The target was glutaredoxin from Pseudomonadota.

Target sequence: MEDLKQQMQDLVTLNPVVLFMKGTKSFPTCGFSGRAAQILKACGVNFVDVNVLADPEIVPVLRDFANWPTIPVLYINGEFIGGADIMTEMYQNGELQQKLAGLTRAVA

Starting nanobody binder, numbered sequentially along the chain: EVQLVESGGGLVQAGGSLGLSCSASGLSLRFYINGWYRQAPGKQREFVARIDRDGSTKYADTVKGRFTISRDNAKNTVYLQMNSLKPEDTAVYYCSSSLEGRAEYWGQGTLVTVSS

Predicted structure:
């Protein structure tokens, strides 16, 4: 799965906020993925959602790529951040909002 | 580093068919919404077709039933099959890759000329 691992690297490099999740941001299929998406929406950021269930090869490669055992997985500016529990803690203490500073949706 | 390169344009007679390809490097099309747009001389660029990450498609009313968008993730290429071509289809055709939240990439375009 070296090609898919490189594809994930390219994706997180090219897009400021990437959430690997079960389901989509509009229709999460897992409570942890749903909470992660809700947190990002509450922060007011655009983000790329990757539905890991769309291809059975994604989860094994993502675990190796991120060195992280669970879904969801968040990347900000190419940096691994964590899963739903880490995101919740960072949101509650303001650290997530700080890392997302400058990435909020443009509003005219 | 990201490049989208269209190919397959040319001169074709009305009623004919033509297939366009768009090869991508520097990004993987499977994670993006891929589309085709066209621009006739002196006109604004208009939407032709798109294919979403889940494979669902949408077409402009003017091409529906005649054009088919498809994607081959293994070849990192998106296609536009154009059948029953009309002189009104004459334009420069551009492929695009986009995502909500940031990314928008465009190719250089390929000219399609449909003669009567």
């Amino acid at each position: 799965m070296e090609d898919l691992k490189q594809q994930m690297q390219d994706l997180v490099t090219l897009n400021p906020v990437v959430l690997f999740m079960k389901g989509t941001k509009s229709f999460p299929t897992c409570g942890f993925s749903g909470r992660a998406a809700q947190i990002l929406k509450a922060c007011g950021v655009n983000f790329v959602d990757v539905n890991v269930l769309a291809d059975p090869e994604i989860v094994p490669v993502l675990r190796d790529f991120a060195n992280w055992p669970t879904i969801p997985v968040l990347y900000i500016n190419g940096e691994f951040i964590g899963g739903a529990d880490i995101m919740t803690e960072m949101y509650q203490n303001g650290e997530l909002q700080q890392k997302l500073a400058g990435l909020t949706r443009a509003v005219a | 580093e990201v490049q989208l390169v269209e190919s397959g344009g040319g001169l074709v007679q009305a009623g004919g068919s033509l297939g366009l390809s768009c090869s991508a490097s520097g990004l993987s099309l499977r994670f993006y919404i891929n589309g085709w747009y066209r621009q006739a001389p002196g006109k604004q660029r208009e939407f032709v077709a798109r294919i979403d990450r889940d494979g669902s498609t949408k077409y402009a009313d003017t091409v529906k039933g005649r054009f088919t968008i498809s994607r081959d993730n293994a070849k990192n290429t998106v296609y536009l099959q154009m059948n029953s071509l009309k002189p009104e289809d004459t334009a420069v055709y551009y492929c695009s890759s986009s995502l909500e939240g940031r990314a928008e990439y465009w190719g250089q375009g390929t000219l399609v000329t449909v003669s009567s």

All structures and effects on binding described here came from computation, not from experiment.

The first variant carried Arg30Thr in the binder's CDR1. Arg30 had packed against the target's Leu4, hydrogen-bonded to Gln7 and formed a salt bridge with Asp55. The replacement was predicted to leave the binder holding the target far less tightly, and the starting design remained the parent. No reliable pose emerged. Threonine is short and uncharged, so it presumably could not stand in for an arginine that reached both a leucine and a carboxylate.

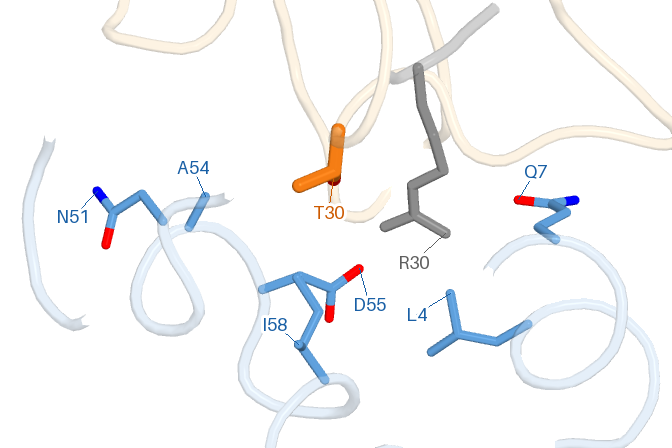
Arg30Thr near the target's Leu4, Gln7 and Asp55, with the old side chain gray, the new one orange and target residues blue. These views use one predicted model apiece and draw its polar contacts as dashes; the discussion ignores those that don't recur across predictions.

Ser28Asp/Tyr105Ser altered a CDR1 serine that lay against the target's Gln7 and a CDR3 tyrosine that grazed its Leu14. With this pair, the binder was expected to bind much less avidly. The complex could not be placed with confidence, and either the added charge or the missing ring could have been responsible.

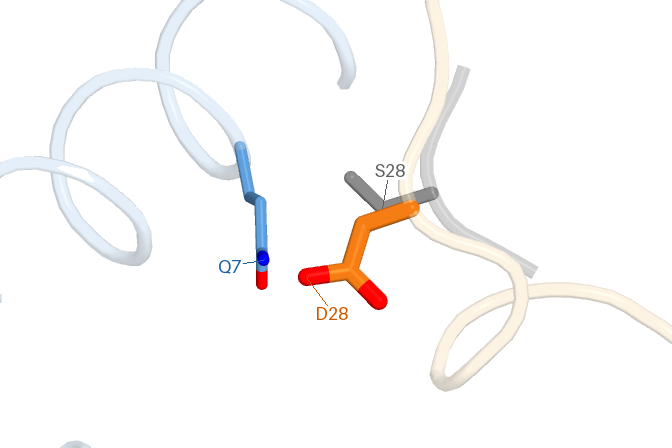
Ser28Asp beside the target's Gln7, with the variant laid onto the parent's pose.

In Gly26Arg/Arg102Tyr, the CDR1 glycine had only brushed the target's Asp10 and Leu14, while the CDR3 arginine had rested on its Pro16. According to the structural model, the pair increased binding, and this variant became the parent. Arg26 made only faint contact with Leu14. Tyr102 packed along the target's Asn46, Phe47 and Val48 and hydrogen-bonded to the Asn46 backbone. Those contacts might have helped, but neither replacement was tested alone.

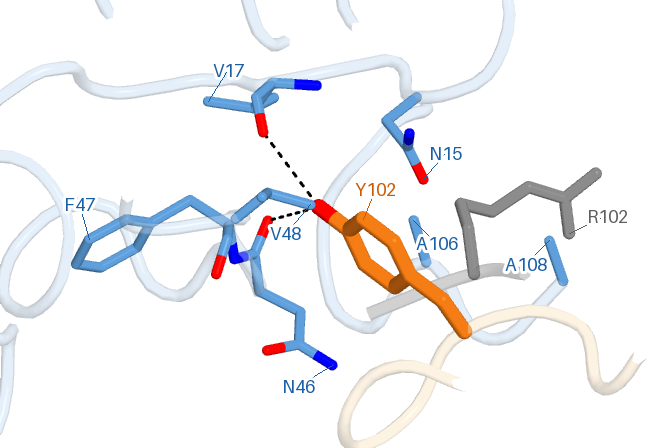
Arg102Tyr with the target's Asn46, Phe47 and Val48.

Next came Tyr32Ile/Gly101Pro. Tyr32, in CDR1, had packed on the target's Leu11 and hydrogen-bonded to Asn15; Gly101, in CDR3, had skimmed its Asn46, Ala106 and Val107. The variant was predicted to bind far less tightly, and it had no trustworthy pose. Isoleucine cannot make the side-chain hydrogen bond, and proline restricts a backbone that glycine leaves flexible, so both were plausible causes.

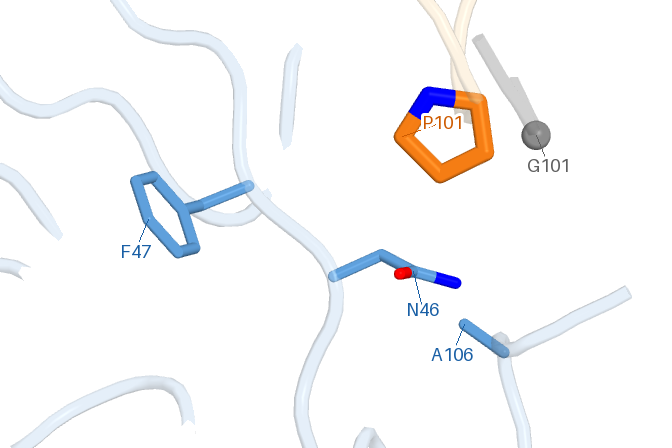
Gly101Pro near the target's Asn46, Phe47 and Ala106.

Phe31Ala/Ala103Val changed a CDR1 ring that sat against the target's Gln7, Leu11 and Val50, along with a CDR3 alanine in marginal contact with its Ala108. With these replacements, the binder lost much of its computed avidity. Its placement became uncertain. Removing the ring from a largely nonpolar patch seemed the likelier cause, although Val103 could not be excluded.

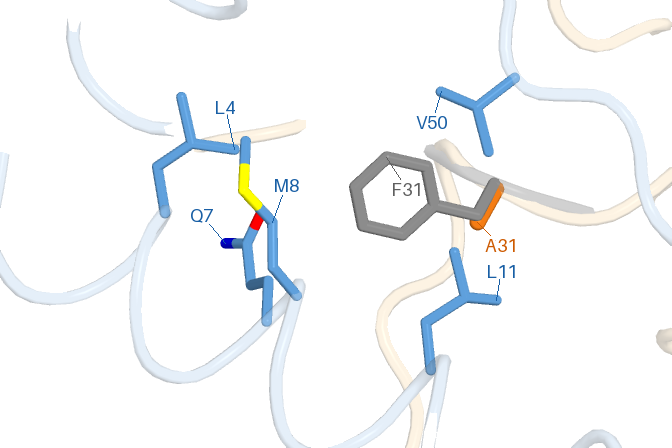
Phe31Ala among the target's Gln7, Leu11 and Val50, with the variant laid onto the parent's pose.

Tyr32Phe removed just the hydroxyl from the binder residue that met the target's Leu11 and Asn15. In the structural model, this sharply decreased binding and left no dependable pose. Since the ring was preserved, the result suggested that the hydrogen bond to Asn15 mattered and that aromatic packing alone was insufficient.

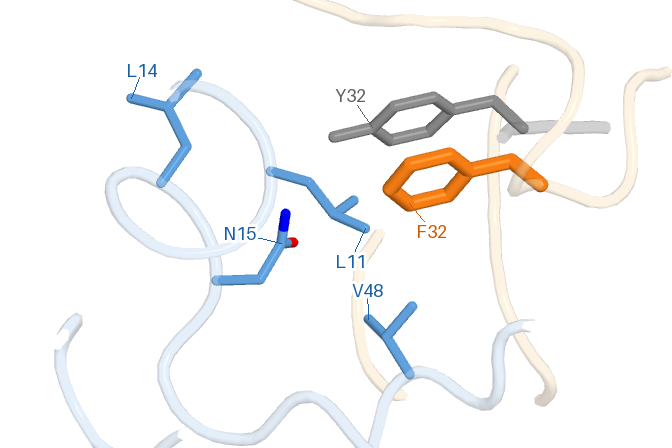
Tyr32Phe beside the target's Leu11 and Asn15.

Phe31Tyr/Tyr102Trp enlarged the binder ring lying on the target's Gln7, Leu11 and Val50 and the one lying along Asn46 to Val48. As modelled, the pair left the binder much less tightly attached. No convincing complex was found. A hydroxyl might have been unwelcome in the nonpolar patch, or tryptophan too bulky for its site; the effects were not separated.

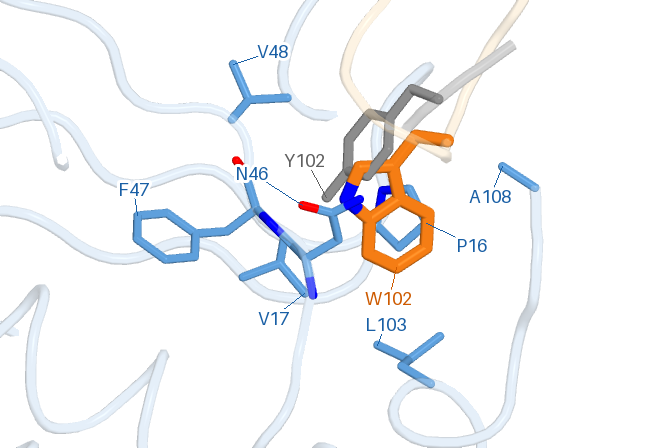
Tyr102Trp near the target's Asn46, Phe47 and Val48.

Ser28Ala took the hydroxyl off the CDR1 residue resting on the target's helical Gln7. With alanine there, the binder was predicted to bind more avidly, and this variant became the parent. Ala28 still packed on Gln7, so the contacts did not explain the gain. Perhaps a polar group with no hydrogen-bond partner on the target had been a liability.

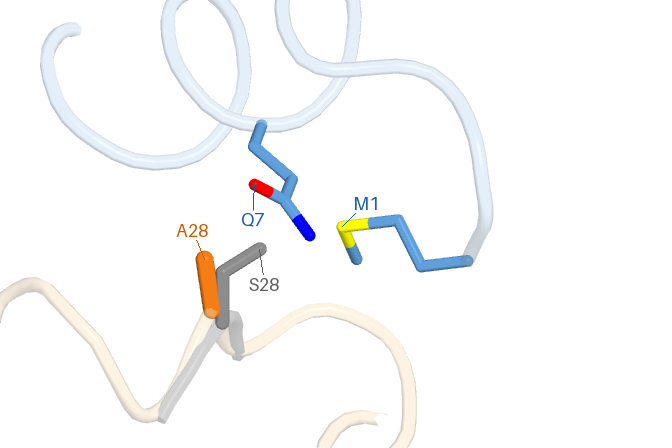
Ser28Ala beside the target's Met1 and Gln7.

Leu99Trp enlarged the CDR3 side chain that covered Val48 in a strand of the target. According to the structural model, it decreased binding. Trp99 kept that contact, and the binder's Glu100 regained a salt bridge to the target's Lys25 that the starting design had had. However, the binder's Arg30 lost its packing on Leu4. The larger ring may have shifted the binder at the expense of CDR1.

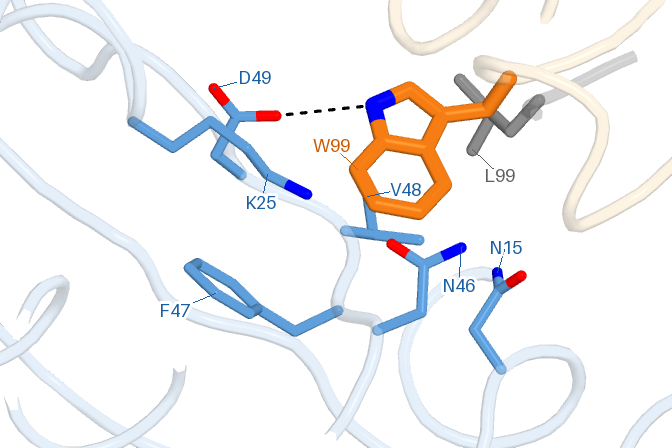
Leu99Trp with the target's Lys25, Val48 and Asp49.

Tyr32His put a smaller, polar ring where the binder's tyrosine had bridged the target's Leu11 and Asn15. Predicted binding was far weaker, and the pose was unresolved. Histidine can form hydrogen bonds, but it likely lacked the reach and nonpolar surface to serve both partners.

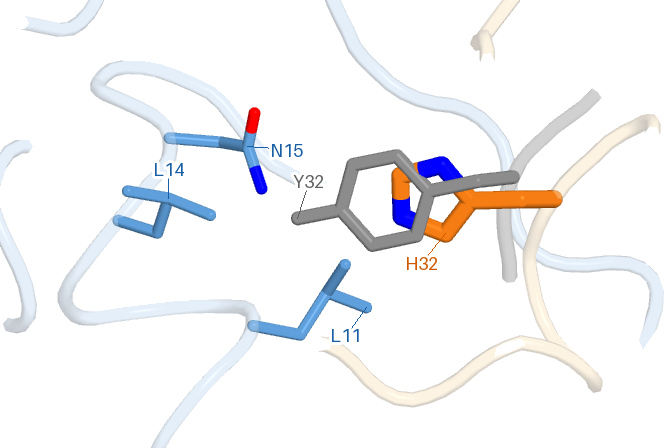
Tyr32His near the target's Leu11, Leu14 and Asn15.

Tyr102Ser removed a CDR3 ring that by then packed on the target's Asn15, Pro16 and Asn46 to Val48, while hydrogen-bonding to the Asn46 backbone. With serine, the binder was expected to bind far more avidly, and this variant became the parent. Ser102 scarcely reached Asn15 and Val48, but the binder's Glu100 gained both a salt bridge and a backbone hydrogen bond with the target's Lys25. A small residue apparently let the loop settle toward that lysine. The tyrosine's extensive contacts had not made it the most favorable choice.

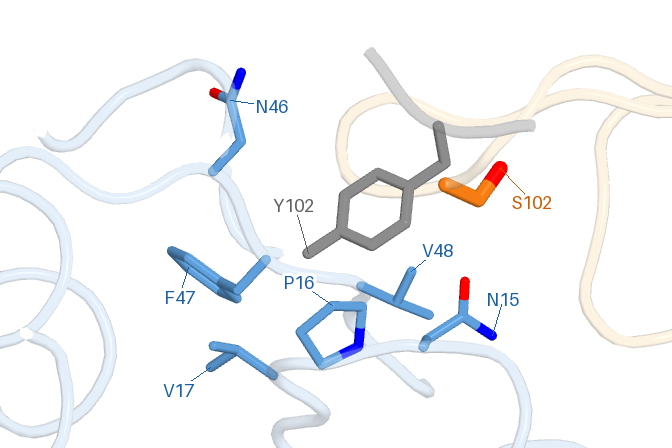
Tyr102Ser with the target's Asn15, Pro16, Asn46 and Val48.

Ala28Asp placed a carboxylate where the binder's methyl group had met the target's Gln7. The structural model indicated a large decrease in binding and offered no credible pose. Together with the serine and alanine results, this suggested a preference for a small nonpolar group. Aspartate would be costly to shield from water and might be repelled by the target's nearby Glu2.

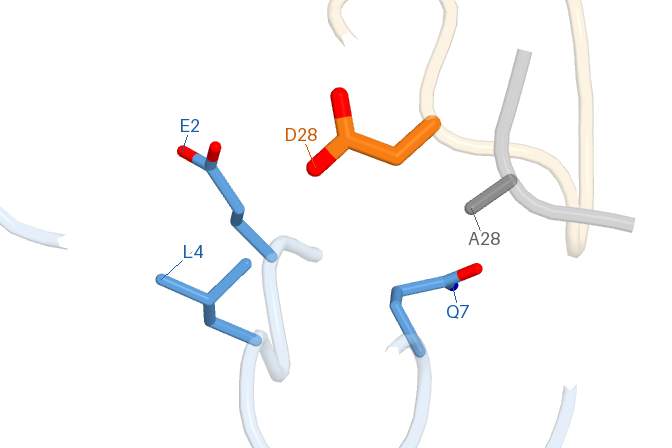
Ala28Asp near the target's Glu2, Leu4 and Gln7.

Gly101Asp added a charged side chain at a CDR3 position that lightly touched the target's Asn15 and Asn46 to Val48. It was predicted to leave the binder gripping far less tightly. Asp101 packed on Asn46 and formed a salt bridge with the target's Arg105, and the binder's Ser102 gained a hydrogen bond to Asn15. Yet Glu100 lost its bonds to the target's Lys25. The new contacts seemed to have come at the cost of a better loop arrangement.

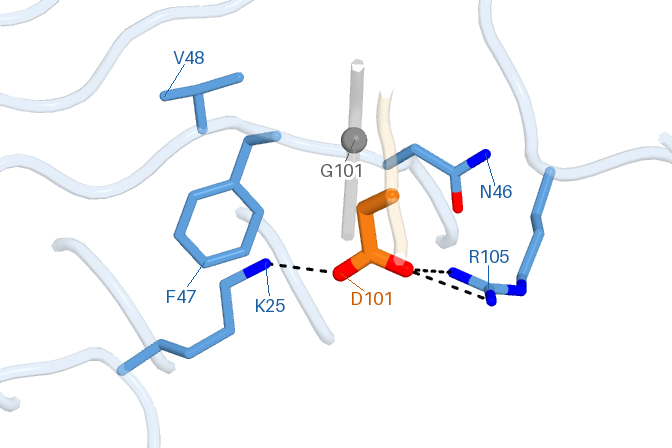
Gly101Asp with the target's Lys25, Asn46 and Arg105.

Phe31His/Tyr105His introduced histidine at the binder's contact with the target's Gln7, Leu11 and Val50, and at its glancing contact with Leu14. The variant was computed to bind much less avidly, and it could not be positioned reliably. A polar ring at position 31 plausibly suited the nonpolar patch poorly, though His105 could have contributed.

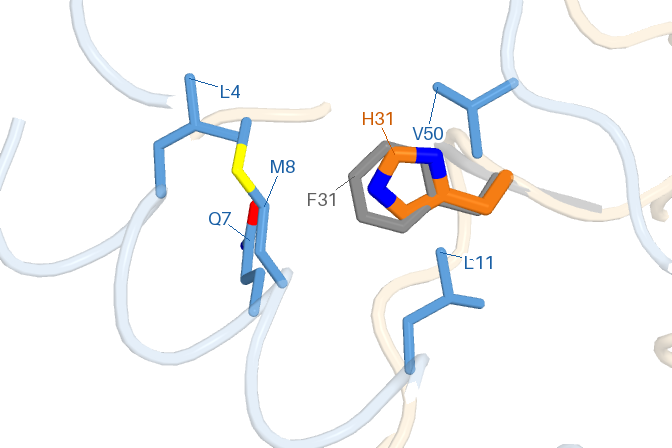
Phe31His among the target's Gln7, Leu11 and Val50, with the variant laid onto the parent's pose.

Leu99Met/Gly101Leu changed the CDR3 leucine on the target's Val48 and the glycine skirting its Asn15 and Asn46 to Val48. According to the structural model, binding fell steeply. Met99 retained the Val48 contact, while Leu101 packed on Asn46 and made a backbone hydrogen bond to it. The binder's Glu100 again lost its hold on the target's Lys25. The resemblance to Gly101Asp pointed to the loss of glycine, without clearing Met99.

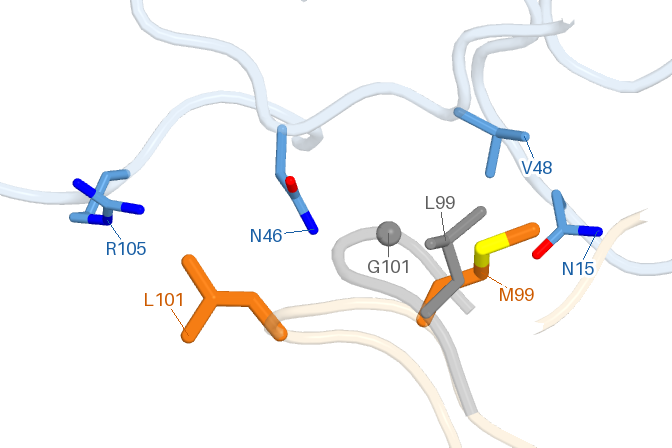
Leu99Met/Gly101Leu near the target's Asn46, Val48 and Arg105, with the parent laid onto the new pose.

Arg26Lys/Arg30Thr replaced two CDR1 arginines. In this parent, Arg26 formed a salt bridge with the target's Asp10, while Arg30 packed on Leu4 and paired with Asp55. As modelled, the variant held the target far less tightly, and no firm pose was obtained. Arg30Thr alone had been enough for such a result earlier, so little could be inferred about lysine at position 26.

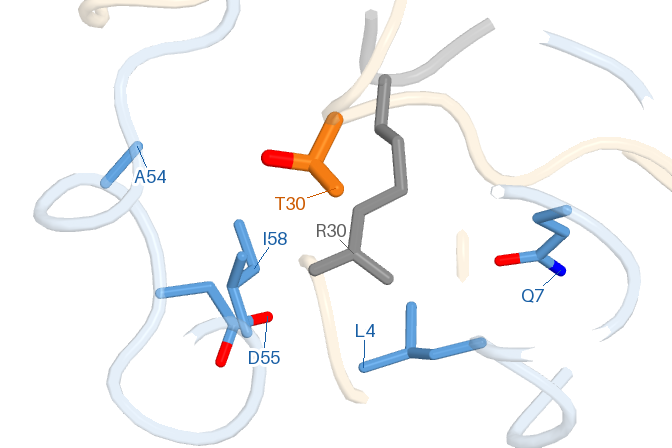
Arg30Thr near the target's Leu4, Gln7 and Asp55.

Phe31Leu substituted a branched aliphatic side chain for the binder ring on the target's Gln7, Leu11 and Val50. With leucine, the binder was expected to bind far less avidly. Its pose was indeterminate. Hydrophobicity alone apparently did not suffice, and the patch seemed to need the size and flat shape of phenylalanine.

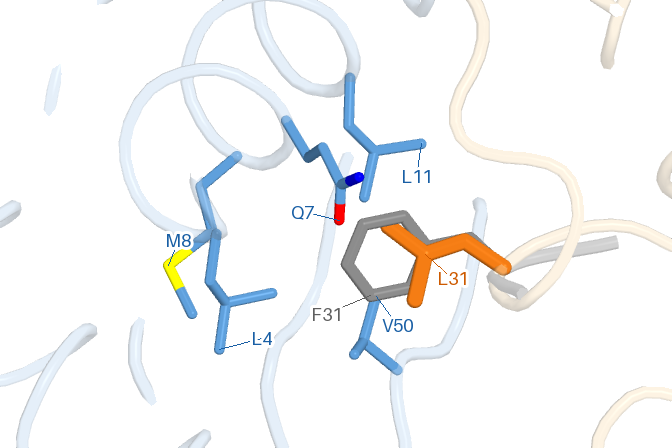
Phe31Leu with the target's Met8, Leu11 and Val50.

Arg30Thr was then tried alone in the current parent, where the arginine contacted the target's Leu4 and Asp55. According to the structural model, it greatly decreased binding. This time a pose was obtained, in which Thr30 merely brushed Gln7. Both the packing and the salt bridge were gone, supporting the inference that this position needed length and positive charge.

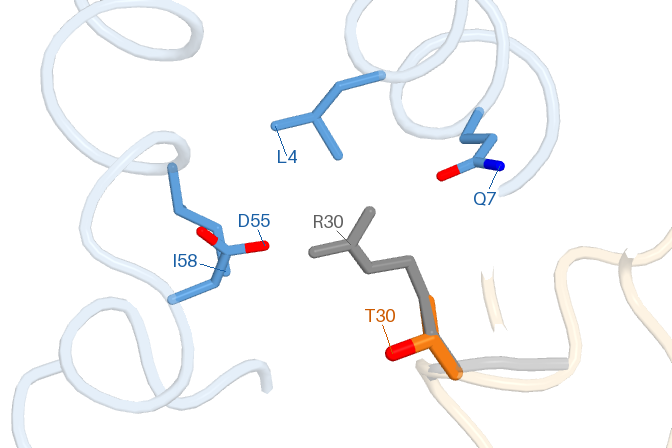
Arg30Thr with the target's Leu4, Gln7, Asp55 and Ile58.

The best design was therefore the parent established by Tyr102Ser, which differed from the start by Gly26Arg/Ser28Ala/Arg102Ser. It was predicted to bind far better than the starting nanobody, with a confidently modelled interface.

Final binder sequence: EVQLVESGGGLVQAGGSLGLSCSASRLALRFYINGWYRQAPGKQREFVARIDRDGSTKYADTVKGRFTISRDNAKNTVYLQMNSLKPEDTAVYYCSSSLEGSAEYWGQGTLVTVSS

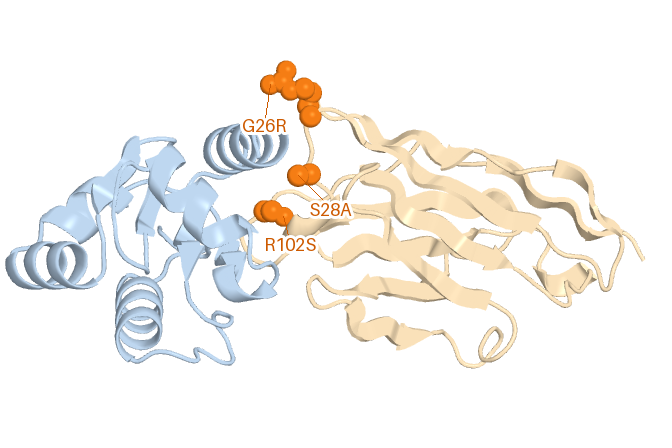
The final complex, with the target pale blue, the binder pale orange and the side chains that differ from the start as orange spheres.

Taken together, the predictions favored a binder whose CDR1 closely matched the target's helical face from Leu4 to Leu14 and the residues beside it. That meant a long cationic arginine at position 30 for Leu4 and Asp55, phenylalanine at 31 for Gln7, Leu11 and Val50, and tyrosine at 32, hydroxyl included, for Leu11 and Asn15. Position 28 did best with a small nonpolar group against Gln7. The binder's Arg26 paired with the target's Asp10, though its benefit was never isolated. Its Arg53 in CDR2 bonded to the target's Asp49 and its framework Val2 packed on Leu14, but neither was varied.

In CDR3, the predictions favored leucine at 99 over the target's Val48, with glycine at 101 and a small serine at 102, apparently so that Glu100 could engage the target's Lys25. They argued against negative charge at 28, shortening Arg30, substituting either CDR1 ring, extra bulk at 99 or 102, and any of the side chains tried at 101, even those that made new contacts of their own.